A threonine in a surface loop lay at the heart of the site on this target, a DUF3870 domain-containing protein from Eubacteriales. The binder was an antibody Fv with a heavy chain (HC) and a light chain (LC). All structures and effects on binding described here came from computation, not experiment.

Target sequence: MEGKTHLFSGHAQLPKGIPMRDHLDRATALLEVDLERHIVVKASFITVLPHTSEFLSSIVKGYDLTQGIGPLIREIEGRAHLNSIRAFCKATEIAYEHYREYIKMLNSVDLDEAGFKSHC

Starting design: VH: EVQLVESGAEVKKPGASVKVSCKASGYTSDDFNIHWVRQAPGQRLEWMGWISMAIDLSKYSQKFQDRVTITRDTSASTAYMELSSLRSEDTAIYYCARLPNPNTKPWPGAPLWLSSYWGQGTLVTVSS VL: QSALTQPASVSGSPGQSITISCTGTSSDVEDRDLGSWFQQHPGKAPKLMLYDVSKRPSGVSSRFSGSKSGNTASLTISGLQAEDEADYYCSSRAYDNKVVFGGGTKLTVL

A model of the two together, with the target as the first chain:
Amino acid sequence: MEGKTHLFSGHAQLPKGIPMRDHLDRATALLEVDLERHIVVKASFITVLPHTSEFLSSIVKGYDLTQGIGPLIREIEGRAHLNSIRAFCKATEIAYEHYREYIKMLNSVDLDEAGFKSHC
Amino acid sequence: EVQLVESGAEVKKPGASVKVSCKASGYTSDDFNIHWVRQAPGQRLEWMGWISMAIDLSKYSQKFQDRVTITRDTSASTAYMELSSLRSEDTAIYYCARLPNPNTKPWPGAPLWLSSYWGQGTLVTVSS
Amino acid sequence: QSALTQPASVSGSPGQSITISCTGTSSDVEDRDLGSWFQQHPGKAPKLMLYDVSKRPSGVSSRFSGSKSGNTASLTISGLQAEDEADYYCSSRAYDNKVVFGGGTKLTVL
């Protein structure tokens, strides 16, 4: 439980024929989550231009994951008018699914497994 | 429009359990948390706990922690509150509710999630 | 830990302004977010009047306003009307999303 944040990643294929695909094969989203408050404390996106990554991260930072990912995806799609945006939304959804699976696992495993994992 | 519809009134004997349902409609299924709040006749509101409809996470009031279980069925958009080892002082109206969540304030696309919606209330009467 | 203290009752005449206070007994000040208010008429579910100290949901009259200083939040109702006669509850949310309600204040409109 020391170091309350955990990192979850998601990757999705970028569309063929857009400029970003000439430099990156996949859209990548990283969510750093406070597992006590279930808030995204930091988000990172692998993009070609730093401005794109900073903009996407500014939308995601502070989001409360207990209310689901749908509202966040709608906000991203509504404000980031990029050819690649559906791929980054999918990457974000996949990172969220890893988070959901981790929470589900913590609630269903015995203390020894959870304790072993939390002492790394 | 979001609606929360609770199951009907219950009459129980001391020592029994009660399970109240709360069906949500008019929203996307993974958008909000459900809180359970009770109110005995003439008494104040008492918060009992909450559950996320999106992830496997629930939290309980310390007062009720030993006797309450809150669960969900996401395919039915329904939350459940089960209170065990009932006593006469558990006679109350039990509400499910969506309550304001200040953690969504840094996120600008959540004004609907800052609203509050309450079920109609479920009267649970415990008498011998 | 952390009861929210409200006066048991307040009263005012039609057209006047009244203020209801809500004070947290702080032992957990870093993570407590005091600032929601609910109105409850007899036999009805509570209705949210204010959140985040001073913000009004759609459909709530601008006669309802809120403020906060230190551990005390305040609900002010201006231009009192007979329909404002109700019970009023403040609430706060702890860092783990647990909720606390105040004891409630009965508002009587004379």

Numbering runs sequentially along each chain rather than by an antibody scheme, and residues without an HC or LC label belong to the target. The threonine, Thr66, was held by HC Asn33, HC Trp50 and HC Ser52. CDR-H2 also reached the helix bearing Tyr99, Arg100 and Asn107, while CDR-H3 lay across Asp64, Gln67 and the helical residues Pro71 and Glu75. CDR-L3 touched the loop at Arg37.

The first step combined HC W113F in CDR-H3, where the tryptophan rested on Pro71, with LC Y95D, where the tyrosine lay against Arg37. It scored below the starting design. The pose shifted, HC Phe113 found no lasting contact, and LC Asp95 sat near the similarly charged Glu36. Either the lost packing or the repulsion could have been responsible.

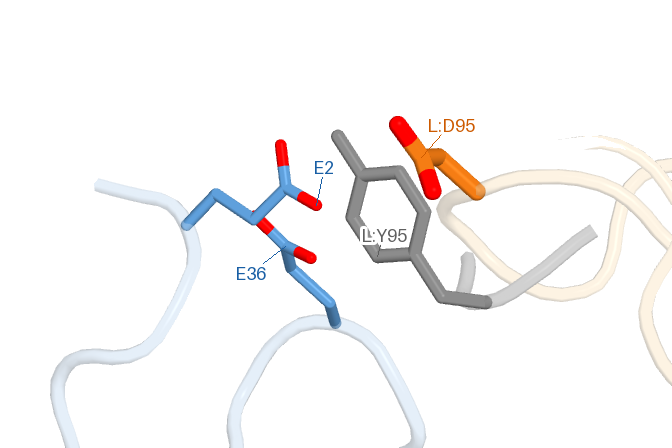
LC Y95D near Glu2 and Glu36, with the old binder overlaid on the new pose; the old side chain is gray, the new one orange and target residues blue. Throughout, dashed lines are the polar contacts of just the one model drawn; the description keeps to bonds found in a majority of the models.

Step 2 made HC F32L, HC I55P, HC D56Y and LC Y95R. HC Phe32 had grazed Gln67, HC Ile55 had packed against Thr66, Tyr99 and Arg100, HC Asp56 had hydrogen-bonded to Asn107, and LC Tyr95 had touched Arg37. The result was a predicted loss. HC Leu32 lost contact, HC Pro55 met Tyr99 and Ile103, and HC Tyr56 kept only a backbone bond to Asn107. LC Arg95 formed a salt bridge with Glu36 but approached Arg37, so these opposite neighboring charges may make either sign awkward.

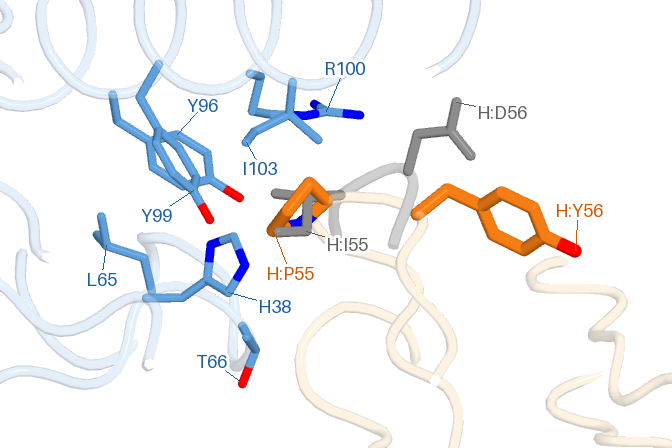
HC I55P and HC D56Y among Thr66, Tyr99, Arg100 and Ile103.

Step 3 introduced HC G109F in CDR-H3 and LC D96N in CDR-L3, where neither old residue had a steady contact. This pair outperformed the starting design in silico and was carried forward. HC Phe109 lay over Glu75, Gly78 and Arg79, while LC Asn96 only brushed Glu36. A glycine leaves room on a helix surface for a flat ring, which plausibly helped, although removing a negative charge near Glu36 may also have contributed.

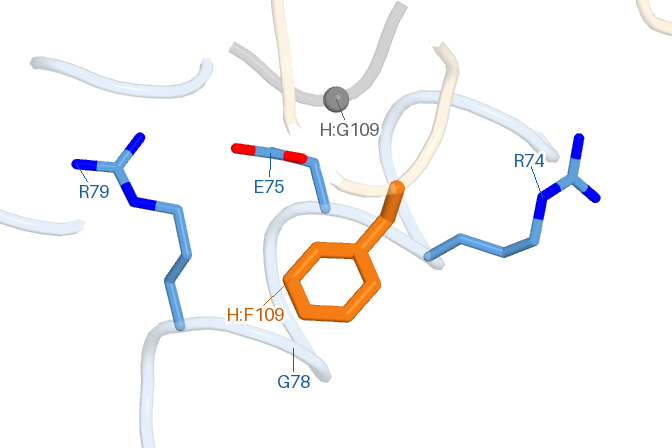
HC G109F beside Glu75, Gly78 and Arg79, with the old binder overlaid on the new pose.

Step 4 tried HC S52L, HC F109Y, LC Y95F and LC N96Q. HC Ser52 had bonded to the Thr66 backbone, HC Phe109 had covered the Gly78 patch, and the LC pair had touched Arg37 and, faintly, Glu36. The variant scored far below the best design so far and could not be placed reliably. Replacing a small hydrogen-bonding serine with bulky leucine was one possible cause.

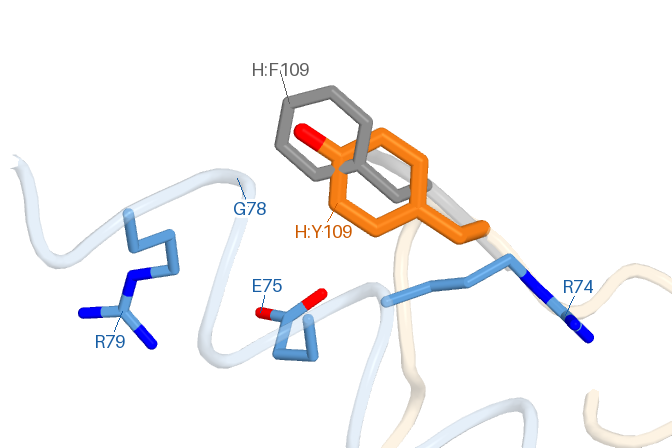
HC F109Y with Arg74, Glu75, Gly78 and Arg79.

In step 5 the substitutions were HC I55V, T104K, W107L and W113Y. HC Ile55 had sat among Thr66, Tyr96, Tyr99 and Arg100, and HC Thr104 had bonded to Gln67. HC Trp107 had touched Ile59, Tyr63, Leu72 and Glu75, and HC Trp113 had touched Tyr63 and Pro71. A predicted gain followed, and all four were kept. HC Val55 met Tyr99 and Ile103, HC Leu107 met Tyr63, Pro71 and Glu75, and HC Lys104 made no stable contact. HC Tyr113 retained its predecessor's packing, extended it to Asp64 and Gln67, and bonded to the Asp64 backbone. With new backbone bonds from HC Asn103 to Gly62 and HC Lys105 to Ile59, CDR-H3 seemed better seated overall.

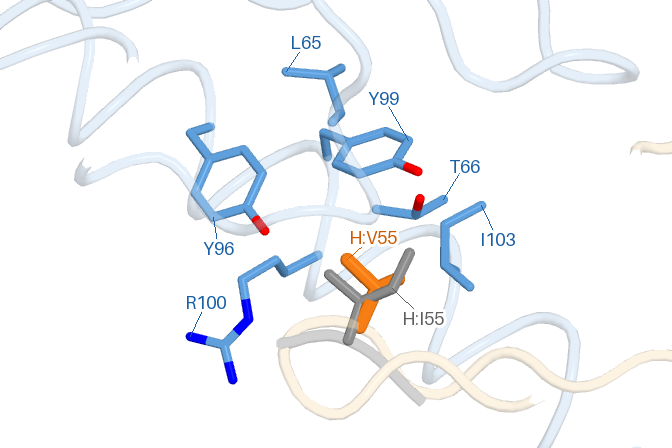
HC I55V near Thr66, Tyr96, Tyr99, Arg100 and Ile103.

Step 6 paired HC F109Q, at the ring covering Glu75, Gly78 and Arg79, with LC D31N, at a CDR-L1 residue that skimmed Arg37. It underperformed in silico. HC Gln109 touched the same residues, but LC Asn31 lost contact, and the bonds from HC Arg98 to Gln67 and HC Asn103 to Gly62 disappeared. A flexible polar chain may cover this patch less well than a ring, though the lost charge near Arg37 could also have mattered.

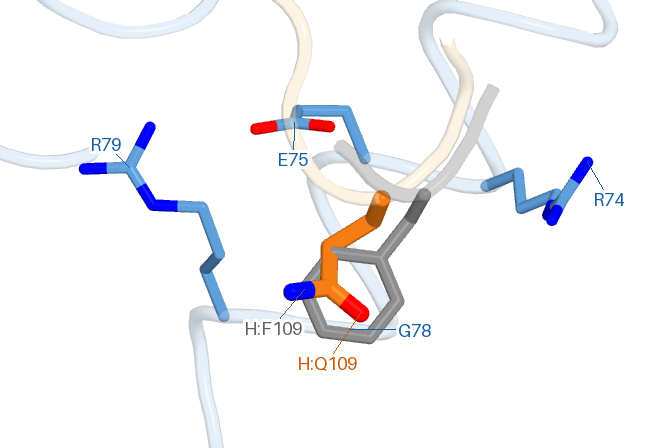
HC F109Q against Glu75, Gly78 and Arg79.

Step 7 brought HC N101S, where asparagine had bonded to and packed against Asp64, and HC L107Y, where leucine had met Tyr63, Pro71 and Glu75. The variant scored level with the best design so far and was not adopted. HC Ser101 preserved the Asp64 bond, while HC Tyr107 exchanged Pro71 for Leu72 and bonded to the Ile59 backbone. Both positions appeared to allow some variation.

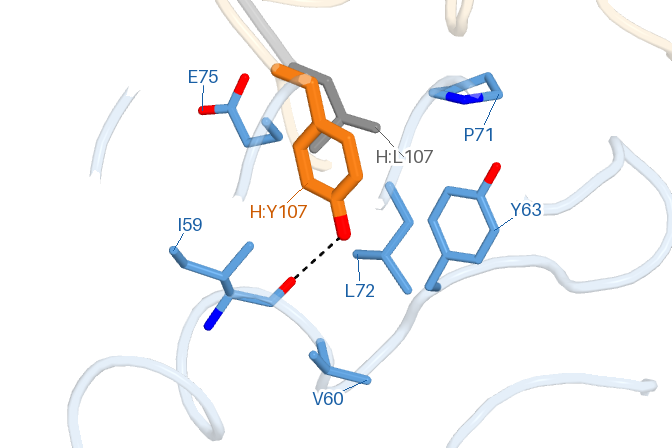
HC L107Y among Ile59, Tyr63, Pro71, Leu72 and Glu75.

Step 8 combined HC N33G, S52N, R98G and L107Y. HC Asn33 and HC Ser52 had bonded to Thr66, HC Arg98 had bonded to Gln67, and HC Leu107 had lain by Tyr63. The predicted loss was large, and no dependable pose emerged. Because HC Tyr107 had been tolerated in step 7, disturbing the polar grip on Thr66 and Gln67 was the likelier explanation.

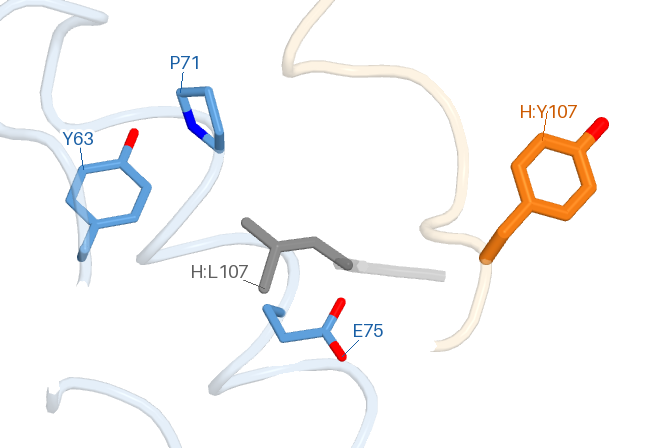
HC L107Y overlaid on the earlier design's pose, near Tyr63, Pro71 and Glu75.

Step 9 changed CDR-H3 with HC N101P and N103S, whose asparagines had bonded to Asp64 and the Gly62 backbone, respectively. It scored above the best design so far and replaced it. HC Pro101 gave up the hydrogen bond but packed against Asp64 and Gln67, and HC Ser103 maintained the Gly62 bond. In CDR-H1, HC Phe32 gained Pro71 and HC Asn33 gained Gln67. Proline may have steadied CDR-H3 in a fitting shape, but its effect was not separated from the serine's.

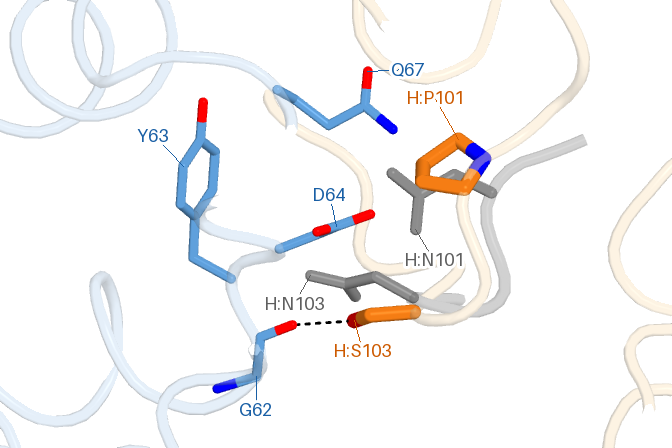
HC N101P and HC N103S along Gly62, Tyr63, Asp64 and Gln67.

Step 10 tested HC L57K, where leucine rested on the strand residue His38, and LC Y95Q, where tyrosine now bonded to Glu36. It underperformed badly in silico, leaving the pose uncertain. Lysine would have put a charge at a nonpolar contact not far from Arg37, and glutamine removed an aromatic ring. Either could have hurt.

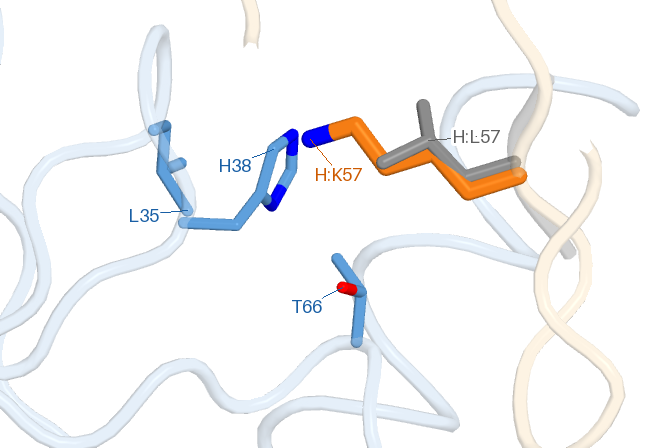
HC L57K overlaid on the earlier design's pose, near Leu35, His38 and Thr66.

Step 11 altered CDR-H1 with HC F32Y, at the ring touching Pro71, and HC N33A, at the residue bonded to Thr66 and Gln67. Predicted binding was essentially unchanged, and neither was retained. HC Tyr32 added contact with Gln67, while HC Ala33 kept only its backbone bond to that residue. The side-chain bond to Thr66 therefore looked dispensable, unless the tyrosine compensated.

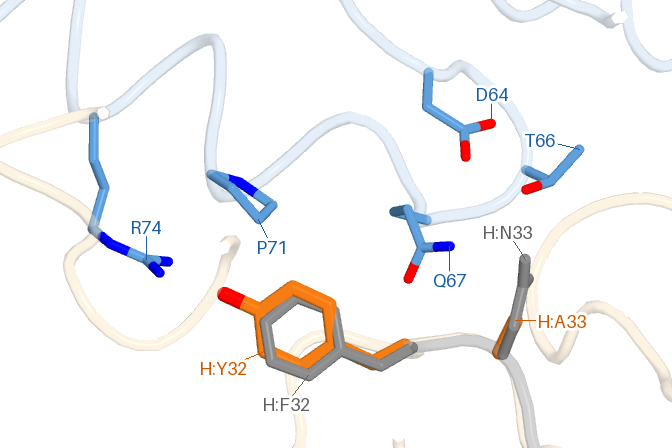
HC N33A and HC F32Y beside Thr66, Gln67 and Pro71.

Step 12 restored two original residues through HC V55I and L107W. The valine had touched Tyr99 and Ile103, and the leucine Tyr63, Pro71 and Glu75. Neither a predicted gain nor a loss resulted, so the best design so far stood. HC Ile55 returned to Thr66, Tyr99 and Arg100, and HC Trp107 met Tyr63, Leu72 and Glu75. This suggested that the gain in step 5 owed more to HC W113Y or HC T104K.

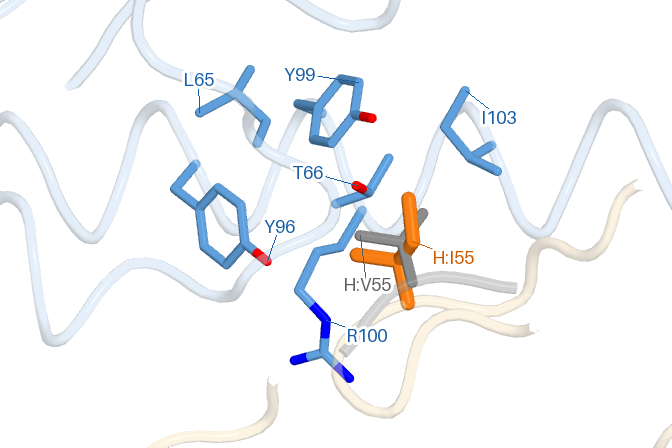
HC V55I among Thr66, Tyr99, Arg100 and Ile103.

Step 13 made HC D30E, HC N33M, HC L57N and LC N97F. HC Asp30 had formed a salt bridge with Arg74, HC Asn33 had held Thr66 and Gln67, HC Leu57 had touched His38, and LC Asn97 had bonded to the Arg37 backbone. The design scored far lower and yielded no trustworthy pose. Crowding by methionine or phenylalanine was conceivable, as was the cost of again making HC position 57 polar.

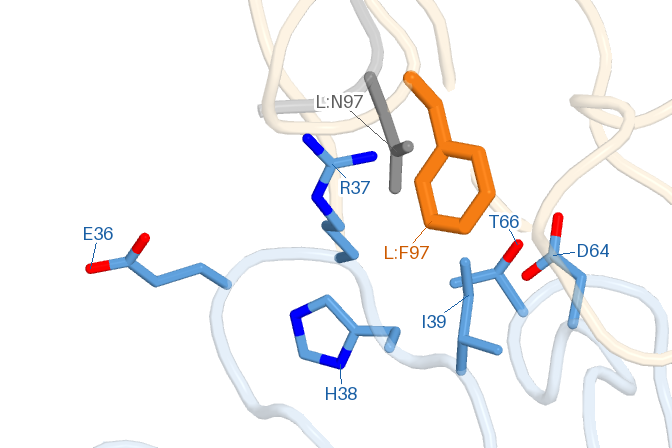
LC N97F overlaid on the earlier design's pose, near Glu36, Arg37, His38 and Thr66.

Step 14 joined HC D30T and D56P to HC V55I and L107W. The aspartates had engaged Arg74 and Asn107, respectively, and the valine and leucine had packed as before step 12. The variant tied with the best design so far in silico and was set aside. HC Thr30 lost contact, while HC Pro56 kept the backbone bond to Asn107 and packed against Ile103 and Lys104. HC Ile55 and HC Trp107 sat much as in step 12. Neither aspartate seemed essential, although the new packing may have offset their loss.

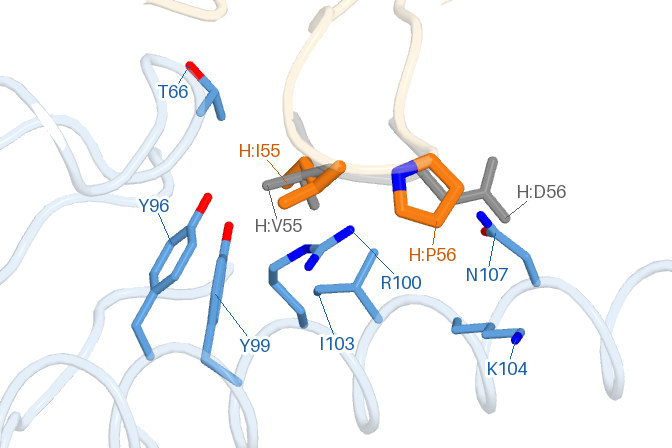
HC V55I and HC D56P near Tyr99, Arg100, Ile103, Lys104 and Asn107.

The best design overall came from step 9 and scored far above the start, with a confidently predicted interface. It carried HC I55V, N101P, N103S, T104K, W107L, G109F and W113Y, together with LC D96N.

Final design: VH: EVQLVESGAEVKKPGASVKVSCKASGYTSDDFNIHWVRQAPGQRLEWMGWISMAVDLSKYSQKFQDRVTITRDTSASTAYMELSSLRSEDTAIYYCARLPPPSKKPLPFAPLYLSSYWGQGTLVTVSS VL: QSALTQPASVSGSPGQSITISCTGTSSDVEDRDLGSWFQQHPGKAPKLMLYDVSKRPSGVSSRFSGSKSGNTASLTISGLQAEDEADYYCSSRAYNNKVVFGGGTKLTVL

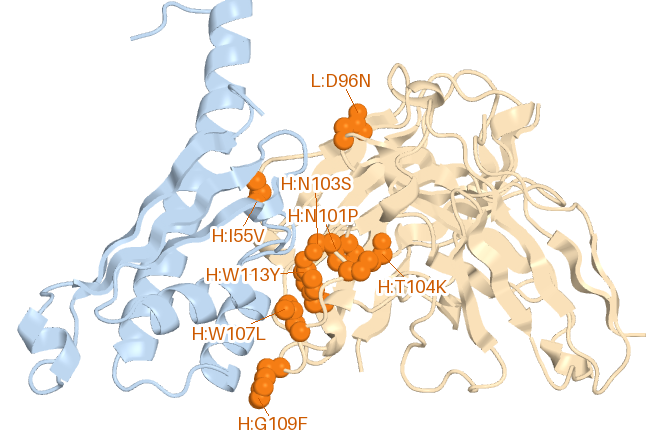
The final complex, with the target pale blue, the binder pale orange and side chains that differ from the start as orange spheres.

Taken together, the predictions favored a close fit along the Gly62 to Gln67 loop, with HC Ser52 and HC Arg98 supplying hydrogen bonds, HC Pro101 packing, and HC Ser103 and HC Tyr113 bonding to the target backbone. They favored phenylalanine at HC 109 over Gly78, valine or isoleucine at HC 55 against Tyr99, and leucine or an aromatic residue at HC 107 beside Tyr63. HC 30, 32 and 56 appeared more forgiving. Changes to avoid were larger residues at HC 52, polar residues at HC 57 or 109, and replacements for LC Tyr95, particularly charged ones near Glu36 and Arg37. Each of those cautions rested on combined substitutions, so none was established on its own.